Minibinder variants against a Streptomyces SsgA family regulator

The binder covers the largely hydrophobic C-terminal helical segment of its target, together with a neighboring patch of strands and loops. The target is an SsgA family sporulation and cell division regulator from an unclassified Streptomyces, and the binder is a 72-residue minibinder. All structures and effects on binding described here come from computation rather than experiment.

Target sequence: MHGRLPGTPFPMDSSLTCPIASHLCVDALDLVIEAELSLTYTTKDPLSVTLTFPPPAAERAPTTWVFSRDLLAAGLRARTGEGDVVIRPNGPHRVLVTLTSPGGRVRGELEREQVEAFVRETYALLPVAEESAALGLDELVAALLSAP

Starting binder sequence: MERYFVDYRGFKFEVIRENGKLRIFRLSPRASIIFPRFAEVLRERGLKVEEKGKAFQVSSPSSKDSEIELEI

Predicted complex (target, then binder):
């Protein structure tokens, strides 16, 4: 898989997807399931990461959650988040991700080293200093200040 | 009072212009993720920015519950 094309003043659109070994806890059933999730990062949405759950056997589309890259990074060190997404370390080898929606709560224990590697790779791909340019925030400001 | 909607790369906002102020409401999960950085950029440009009702790191908001208020 190719990464960035060389020689451009701004990186071409790039993406990173990593499989993440996990144990999912379904609160209502007190049931633990082994599952392979994936984490995805793209430079065109530089503040966000996407966590993808495999579809249940009865469903055709996978479930996805989008949340802050900074939240994921901070959650590796200490409990972070106050809403629908809470991330915290859970011992030396696991990271606990709690996702809450109107339909319920899902808790996932993700392999810590895999999440750490993913986060590290996203910052190598697009450092914090380059986030605003990648988002095109000047263009967004112009769009928001324009009257219809 | 003027009211309009902006969809920029999937960042969806509702904008209300009234009494020399611009109130910007996030309408999508992606929009809520950029609010802190967006507020920083606006302040760097010399605008007076007040963040209200924000919920950082919300991936599935069901309603507008965060806003940025500007004096223009």

In the starting model, binder Val6, Tyr8, Phe13, Leu22, Ile24, Phe38 and Leu42 surround the target helix that runs through Leu140, Val141, Leu144 and Leu145. Binder Arg9 and Phe11 meet target Leu135, while binder Ile33, Ile34 and Arg37 cover target Leu47. All mutations are in the binder. Each mutant is compared with the reference, the best design so far, which is initially the starting sequence.

F11Y/S59N is predicted to bind more tightly. Binder Tyr11 still rests against target Leu135, and its added hydroxyl forms a hydrogen bond to target Asp45. Residue 59 shifts from target Val66 to Trp65 and gains a backbone hydrogen bond to target Asp84. Either mutation could be responsible, and both enter the reference.

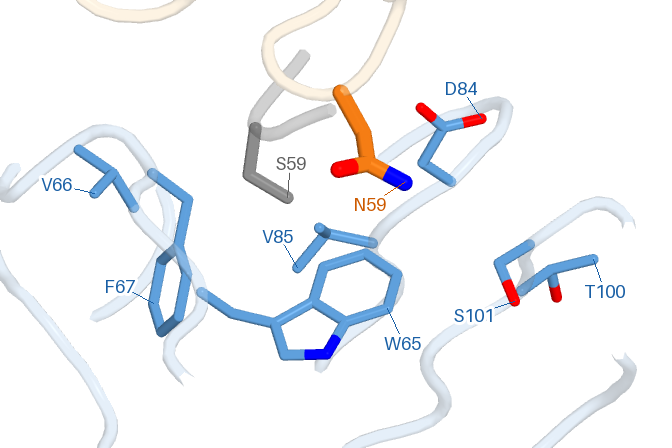
S59N near target Trp65, Val66 and Asp84, with the old side chain in gray, the new one in orange and target residues in blue. Throughout, dashed lines are the polar contacts of just the one model drawn; some don't hold up in repeat predictions, and the text doesn't count them.

R9L/R45M ranks lower. Leucine at position 9 cannot reproduce the arginine's hydrogen bonds to the target backbone at Ala134 and Leu135. Binder Met45 retains contact with target Val141 but gives up a salt bridge to target Asp138, and the bond from binder Asn59 to target Asp84 also disappears. These polar losses probably explain the decline.

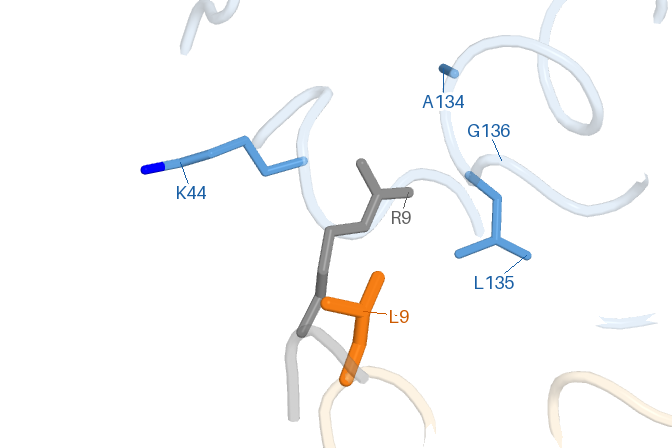
R9L beside target Lys44, Ala134 and Leu135.

R45L/Q57K is expected to reduce affinity. Binder Leu45 loses the salt bridge to target Asp138 and only grazes target Val141. Residue 57 has little contact with target Asp84 as either glutamine or lysine, but binder Asn59 again loses its bond to that aspartate, so the cost could arise at either site.

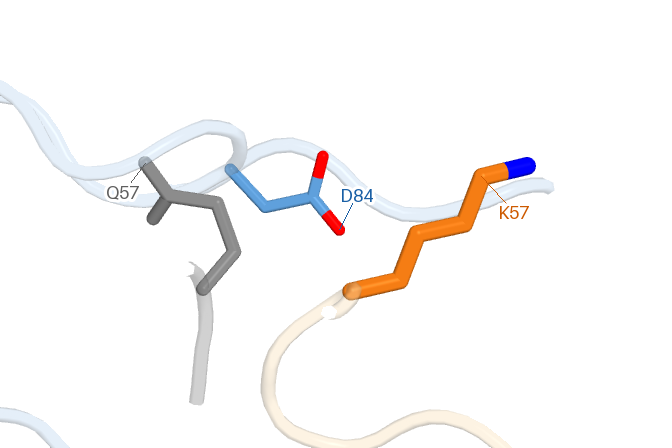
Q57K near target Asp84, with the old binder superimposed on the new pose.

Y8H/F13S/R30W/I33L is predicted to bind more weakly. Binder His8 still hydrogen-bonds to the target backbone, but Ser13 is too small to replace a ring that covered target Leu140 and Leu144. Binder Trp30 forfeits the salt bridge to target Asp45, and residue 33 exchanges target Leu47 and Phe67 for Ser68. With losses at several sites, no single cause can be assigned.

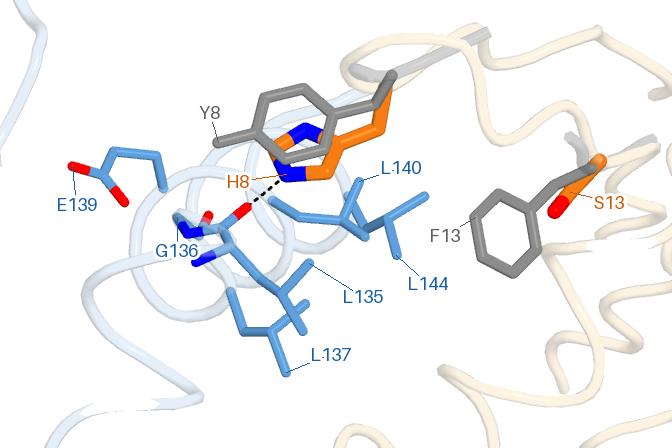
Y8H and F13S with target Leu135, Gly136, Leu140 and Leu144.

Y11L/L22M/R37P/N59Y ranks below the reference. Residue 11 no longer holds target Asp45 or Leu135. Binder Pro37 loses the salt bridge to target Glu131 and, lacking an amide hydrogen, may also disturb its own helix. Binder Met22 keeps contact with target Leu145, while Tyr59 lies against target Trp65 and Asp84 without the former hydrogen bond.

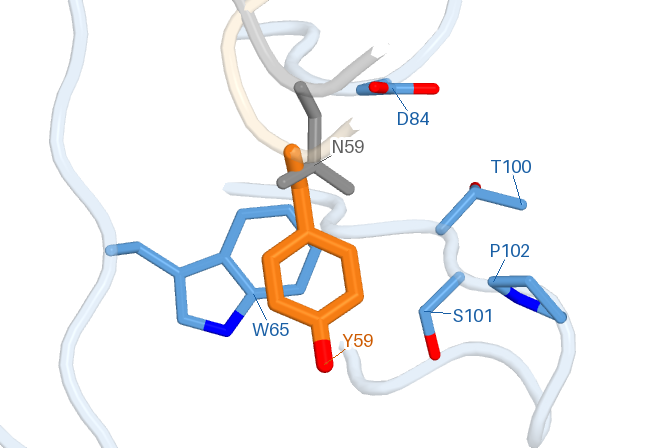
N59Y next to target Trp65 and Asp84.

For Y8W/F38Y, the prediction is weaker binding. Tryptophan on the binder's first strand spreads over more of the target but loses the tyrosine's hydrogen bond to the backbone of target Gly136. On the binder helix, Tyr38 keeps target Leu144 and loses target Leu140 and Val141, suggesting that a hydroxyl is poorly suited to this nonpolar face.

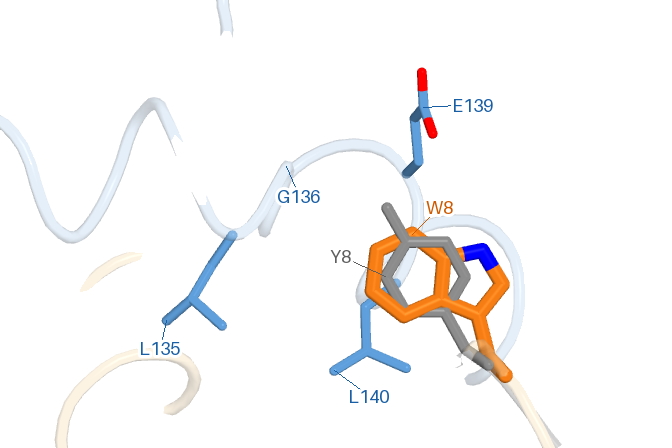
Y8W among target Leu135, Gly136, Glu139 and Leu140.

V6R/Y11Q ranks lower, and its placement on the target is too uncertain for new contacts to be assigned. In the reference, binder Val6 sits against target Ala143 and Leu144, and binder Tyr11 spans target Asp45 and Leu135. A long charged side chain at the first site and the absence of a ring at the second are both plausible liabilities.

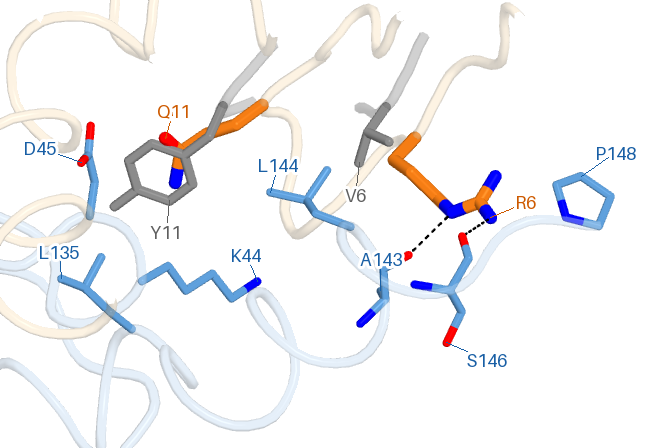
V6R and Y11Q with target Asp45, Leu135, Ala143 and Leu144.

V6A/Y8F/R37N/R45I is expected to reduce affinity sharply. The mutations shorten a hydrophobic contact at position 6, remove the hydroxyl that bonds to target Gly136, and eliminate the arginines paired with target Glu131 and Asp138. The complex cannot be modelled reliably, so these costs are inferred from the reference alone.

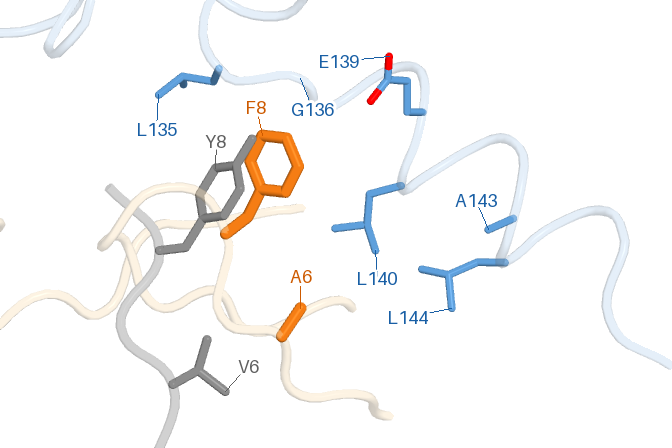
Y8F and V6A with target Gly136, Leu140, Ala143 and Leu144.

Y4L/V58F leaves predicted affinity essentially unchanged. Binder Leu4 loses a hydrogen bond to the backbone of target Leu144, and the nearby strands lose some packing. The larger loop residue Phe58 reaches target Ser68, Leu71 and Val85 and makes a backbone hydrogen bond to target Asp84. Gains and losses may cancel, and neither mutation is kept.

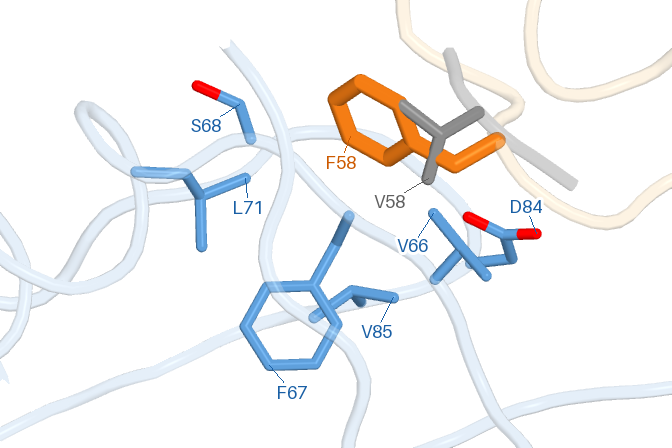
V58F beside target Phe67, Ser68, Leu71, Asp84 and Val85.

F38L/V41K is expected to enhance affinity. Binder Val41 touched only target Leu137, whereas the lysine also lies along target Val141, hydrogen-bonds to target Ser132 and forms a salt bridge with target Asp138. Its aliphatic stem and charged tip appear well matched to this border between nonpolar and acidic surface. Binder Leu38 keeps only target Leu144, so the visible gains center on position 41, although the mutations are not tested separately. Both are carried forward.

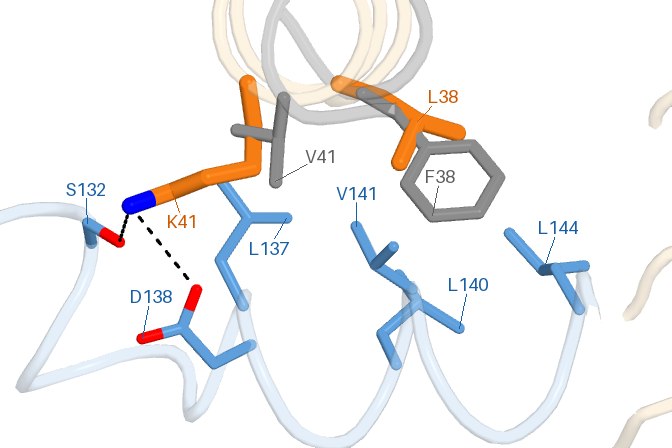
V41K and F38L with target Ser132, Leu137, Asp138 and Leu144.

R37K/V58A ranks about level with the new reference and is not adopted. Binder Lys37 preserves the contact with target Leu47 and the salt bridge to target Glu131, but not the one to target Asp70. Binder Ala58 trades target Phe67 for Trp65, and its neighbor Asn59 gains a bond to the backbone of target Thr64. Either basic residue seems acceptable at position 37.

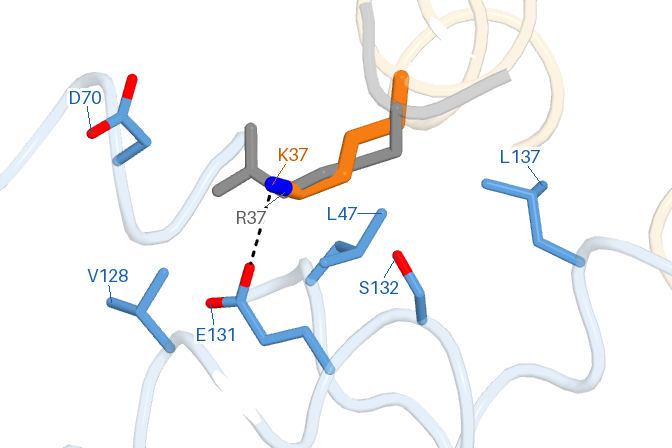
R37K near target Leu47, Asp70 and Glu131.

L38F/V58S is predicted to bind more weakly. The restored phenylalanine regains target Val141, but binder Leu42 loses target Leu145. Binder Ser58 leaves target Val66 and Phe67 for Val85 and a hydrogen bond to Asp84. The result is consistent with a preference for an aliphatic residue at 38, a nonpolar one at 58, or both.

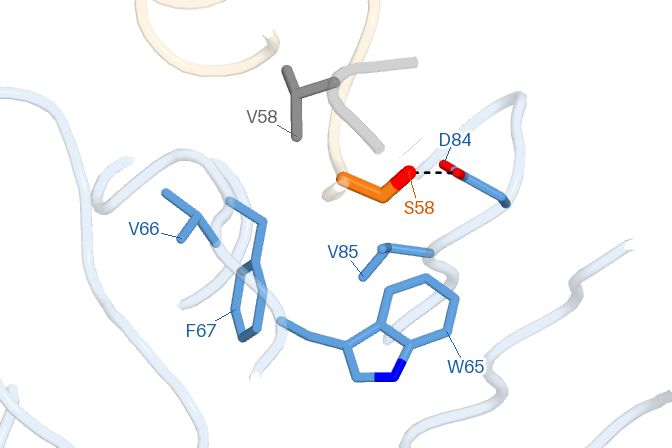
V58S among target Val66, Phe67, Asp84 and Val85.

Y4R/L38I/R45L/L47F ranks higher. Binder Arg4 hydrogen-bonds to the target backbone at Ala143, Leu144 and Ser146, where tyrosine bonded only to Leu144. Arginine is a natural partner for the free carbonyls at the end of a helix. Binder Ile38 adds contact with target Leu140, and binder Phe47 settles against target Leu145, which the leucine scarcely reached. Binder Leu45 gives up its salt bridge to target Asp138, perhaps at little cost now that binder Lys41 pairs with that residue. All four mutations join the reference, with their individual contributions unresolved.

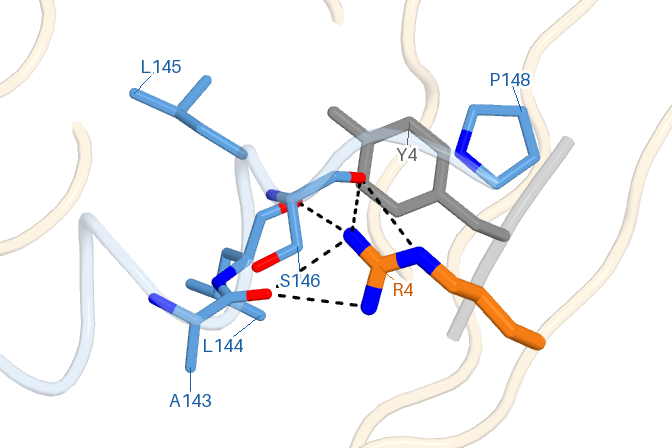
Y4R beside target Ala143, Leu144 and Ser146.

With R9E/P29K/E40K/Q57N, affinity is expected to fall. Binder Arg9 donated hydrogen bonds to the target backbone at Lys44, Ala134 and Leu135, which glutamate cannot do, and binder Tyr8 also loses its bond to target Leu135. Residues 29 and 40 have no persistent target contact before or after, and binder Asn57 gains a bond to the backbone of target Asp84. Position 9 is therefore the likeliest source of the decline.

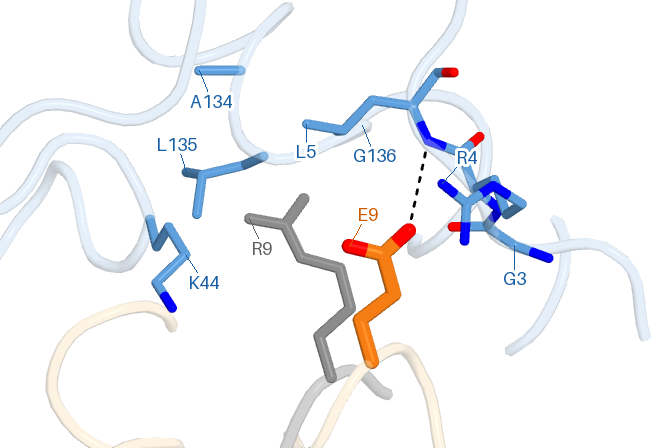
R9E near target Lys44, Ala134 and Leu135.

E2D/R4S makes no appreciable difference to the ranking, and the reference stands. The shorter binder Asp2 only brushes target Pro148. Binder Ser4 replaces the arginine's hydrogen bonds with a bond to the backbone of that proline, while binder Val15 and Arg17 pick up target Ala147. The target's tail can apparently be held in more than one way.

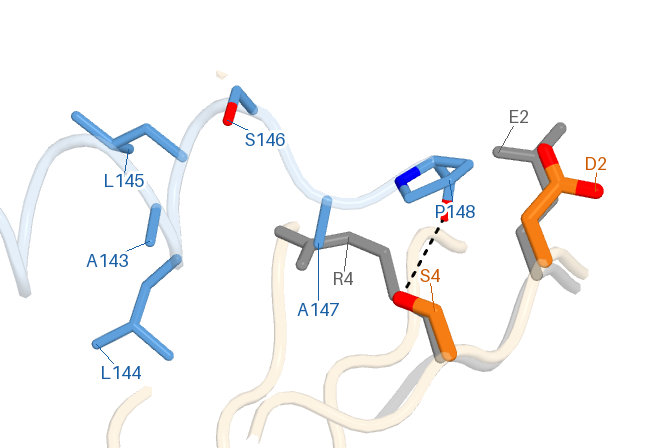
R4S and E2D alongside target residues Ala143 to Pro148.

V6M/I33K/L42V/V58A is predicted to bind much more weakly. Binder Ile33 fitted against target Leu47, Val66, Phe67 and Ser68, but lysine retains only Ser68, probably because its charge is unwelcome on this mostly nonpolar patch. Binder Val42 loses target Leu145 and hardly reaches target Val141. Binder Met6 adds target Ala143 and binder Ala58 keeps target Trp65, so the clearest packing losses lie at positions 33 and 42.

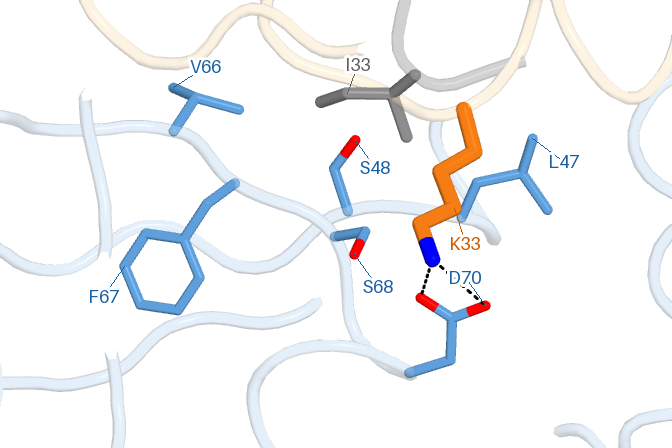
I33K with target Leu47, Val66, Phe67 and Ser68.

L42F/L45T has about the same predicted affinity as the reference and is not retained. Binder Phe42 keeps target Val141 and Leu145 and extends to Leu144, while binder Thr45 drops contacts that were already marginal. Position 42 seems to accept a larger hydrophobic group, and position 45 appears to matter little in this background.

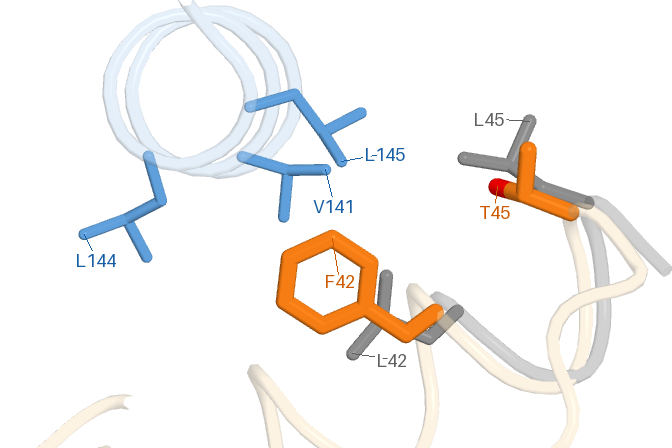
L42F and L45T near target Val141, Leu144 and Leu145.

Y8F/F13Y/I38Q/F56V ranks far lower and yields no dependable model of the complex. Judging from the reference, binder Phe8 lacks the hydroxyl that bonds to the target backbone at Leu135 and Gly136, while binder Tyr13 and Gln38 would bring polar groups against target Leu140 and Leu144. Binder Phe56 had only glancing contacts, which say little about its replacement.

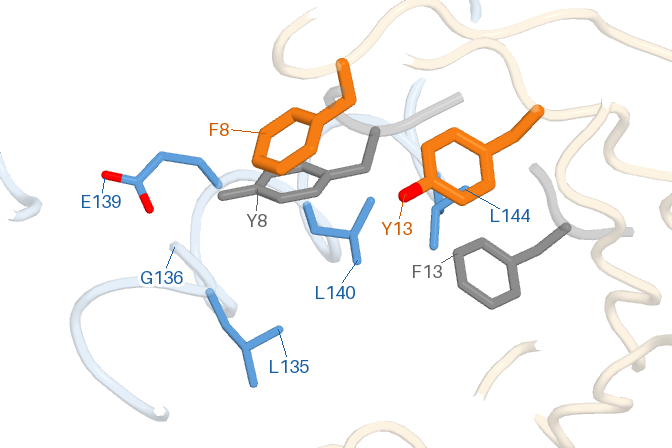
Y8F and F13Y with target Leu135, Gly136, Leu140 and Leu144.

Y8W/Y11F is expected to reduce affinity. Both rings keep their packing partners, target Glu139 and Leu140 for residue 8 and target Leu135 for residue 11. What disappears is hydrogen bonding, to the target backbone at Leu135 and Gly136 and to target Asp45. This suggests that at least one of the tyrosine hydroxyls supplies something that aromatic packing alone does not.

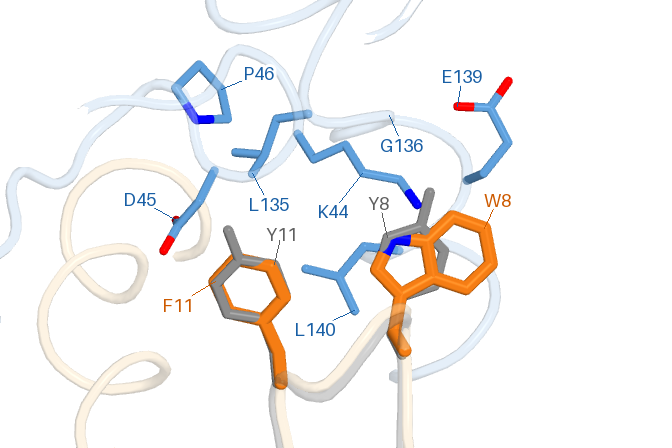
Y8W and Y11F with target Asp45, Leu135, Gly136 and Leu140.

The best design overall is Y4R/F11Y/F38I/V41K/R45L/L47F/S59N. It ranks far higher than the starting binder, and its interface is predicted with confidence.

Final binder sequence: MERRFVDYRGYKFEVIRENGKLRIFRLSPRASIIFPRIAEKLRELGFKVEEKGKAFQVNSPSSKDSEIELEI

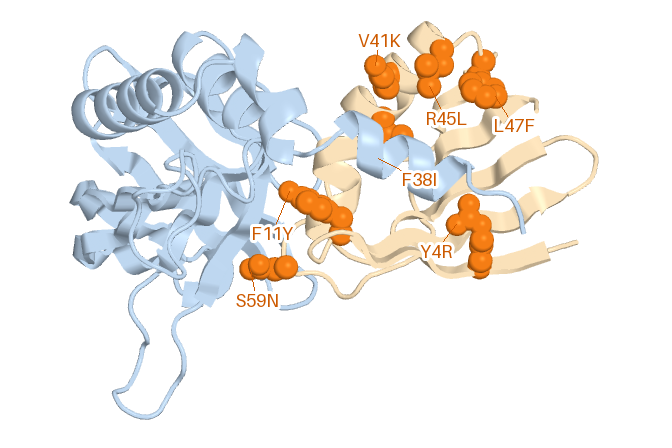
The whole final complex, with the target in pale blue, the binder in pale orange and side chains that differ from the start as orange spheres.

The predictions favor a binder that encloses target Leu140, Val141, Leu144 and Leu145 in nonpolar side chains, here Val6, Phe13, Leu22, Ile24, Ile38, Leu42 and Phe47. An aliphatic residue appears preferable at 38, while 42 accepts leucine or phenylalanine. Binder Ile33 and Ile34 extend the hydrophobic contact to the patch around target Leu47. Because every mutant combines mutations, these preferences for individual positions are inferences.

Around that core, the models favor hydrogen-bond donors and positive charge. Binder Tyr8 and Arg9 engage the target backbone from Ala134 to Gly136, binder Tyr11 and Arg30 meet target Asp45, and basic residues at 37 and 41 pair with target Glu131 and Asp138. Binder positions 2 and 4 are more permissive, as is 45 once Lys41 is present. The changes to avoid are polar or charged residues at 6, 13, 33 and 38, a shorter side chain at 42, proline at 37, and loss of the donors at 8, 9 and 11.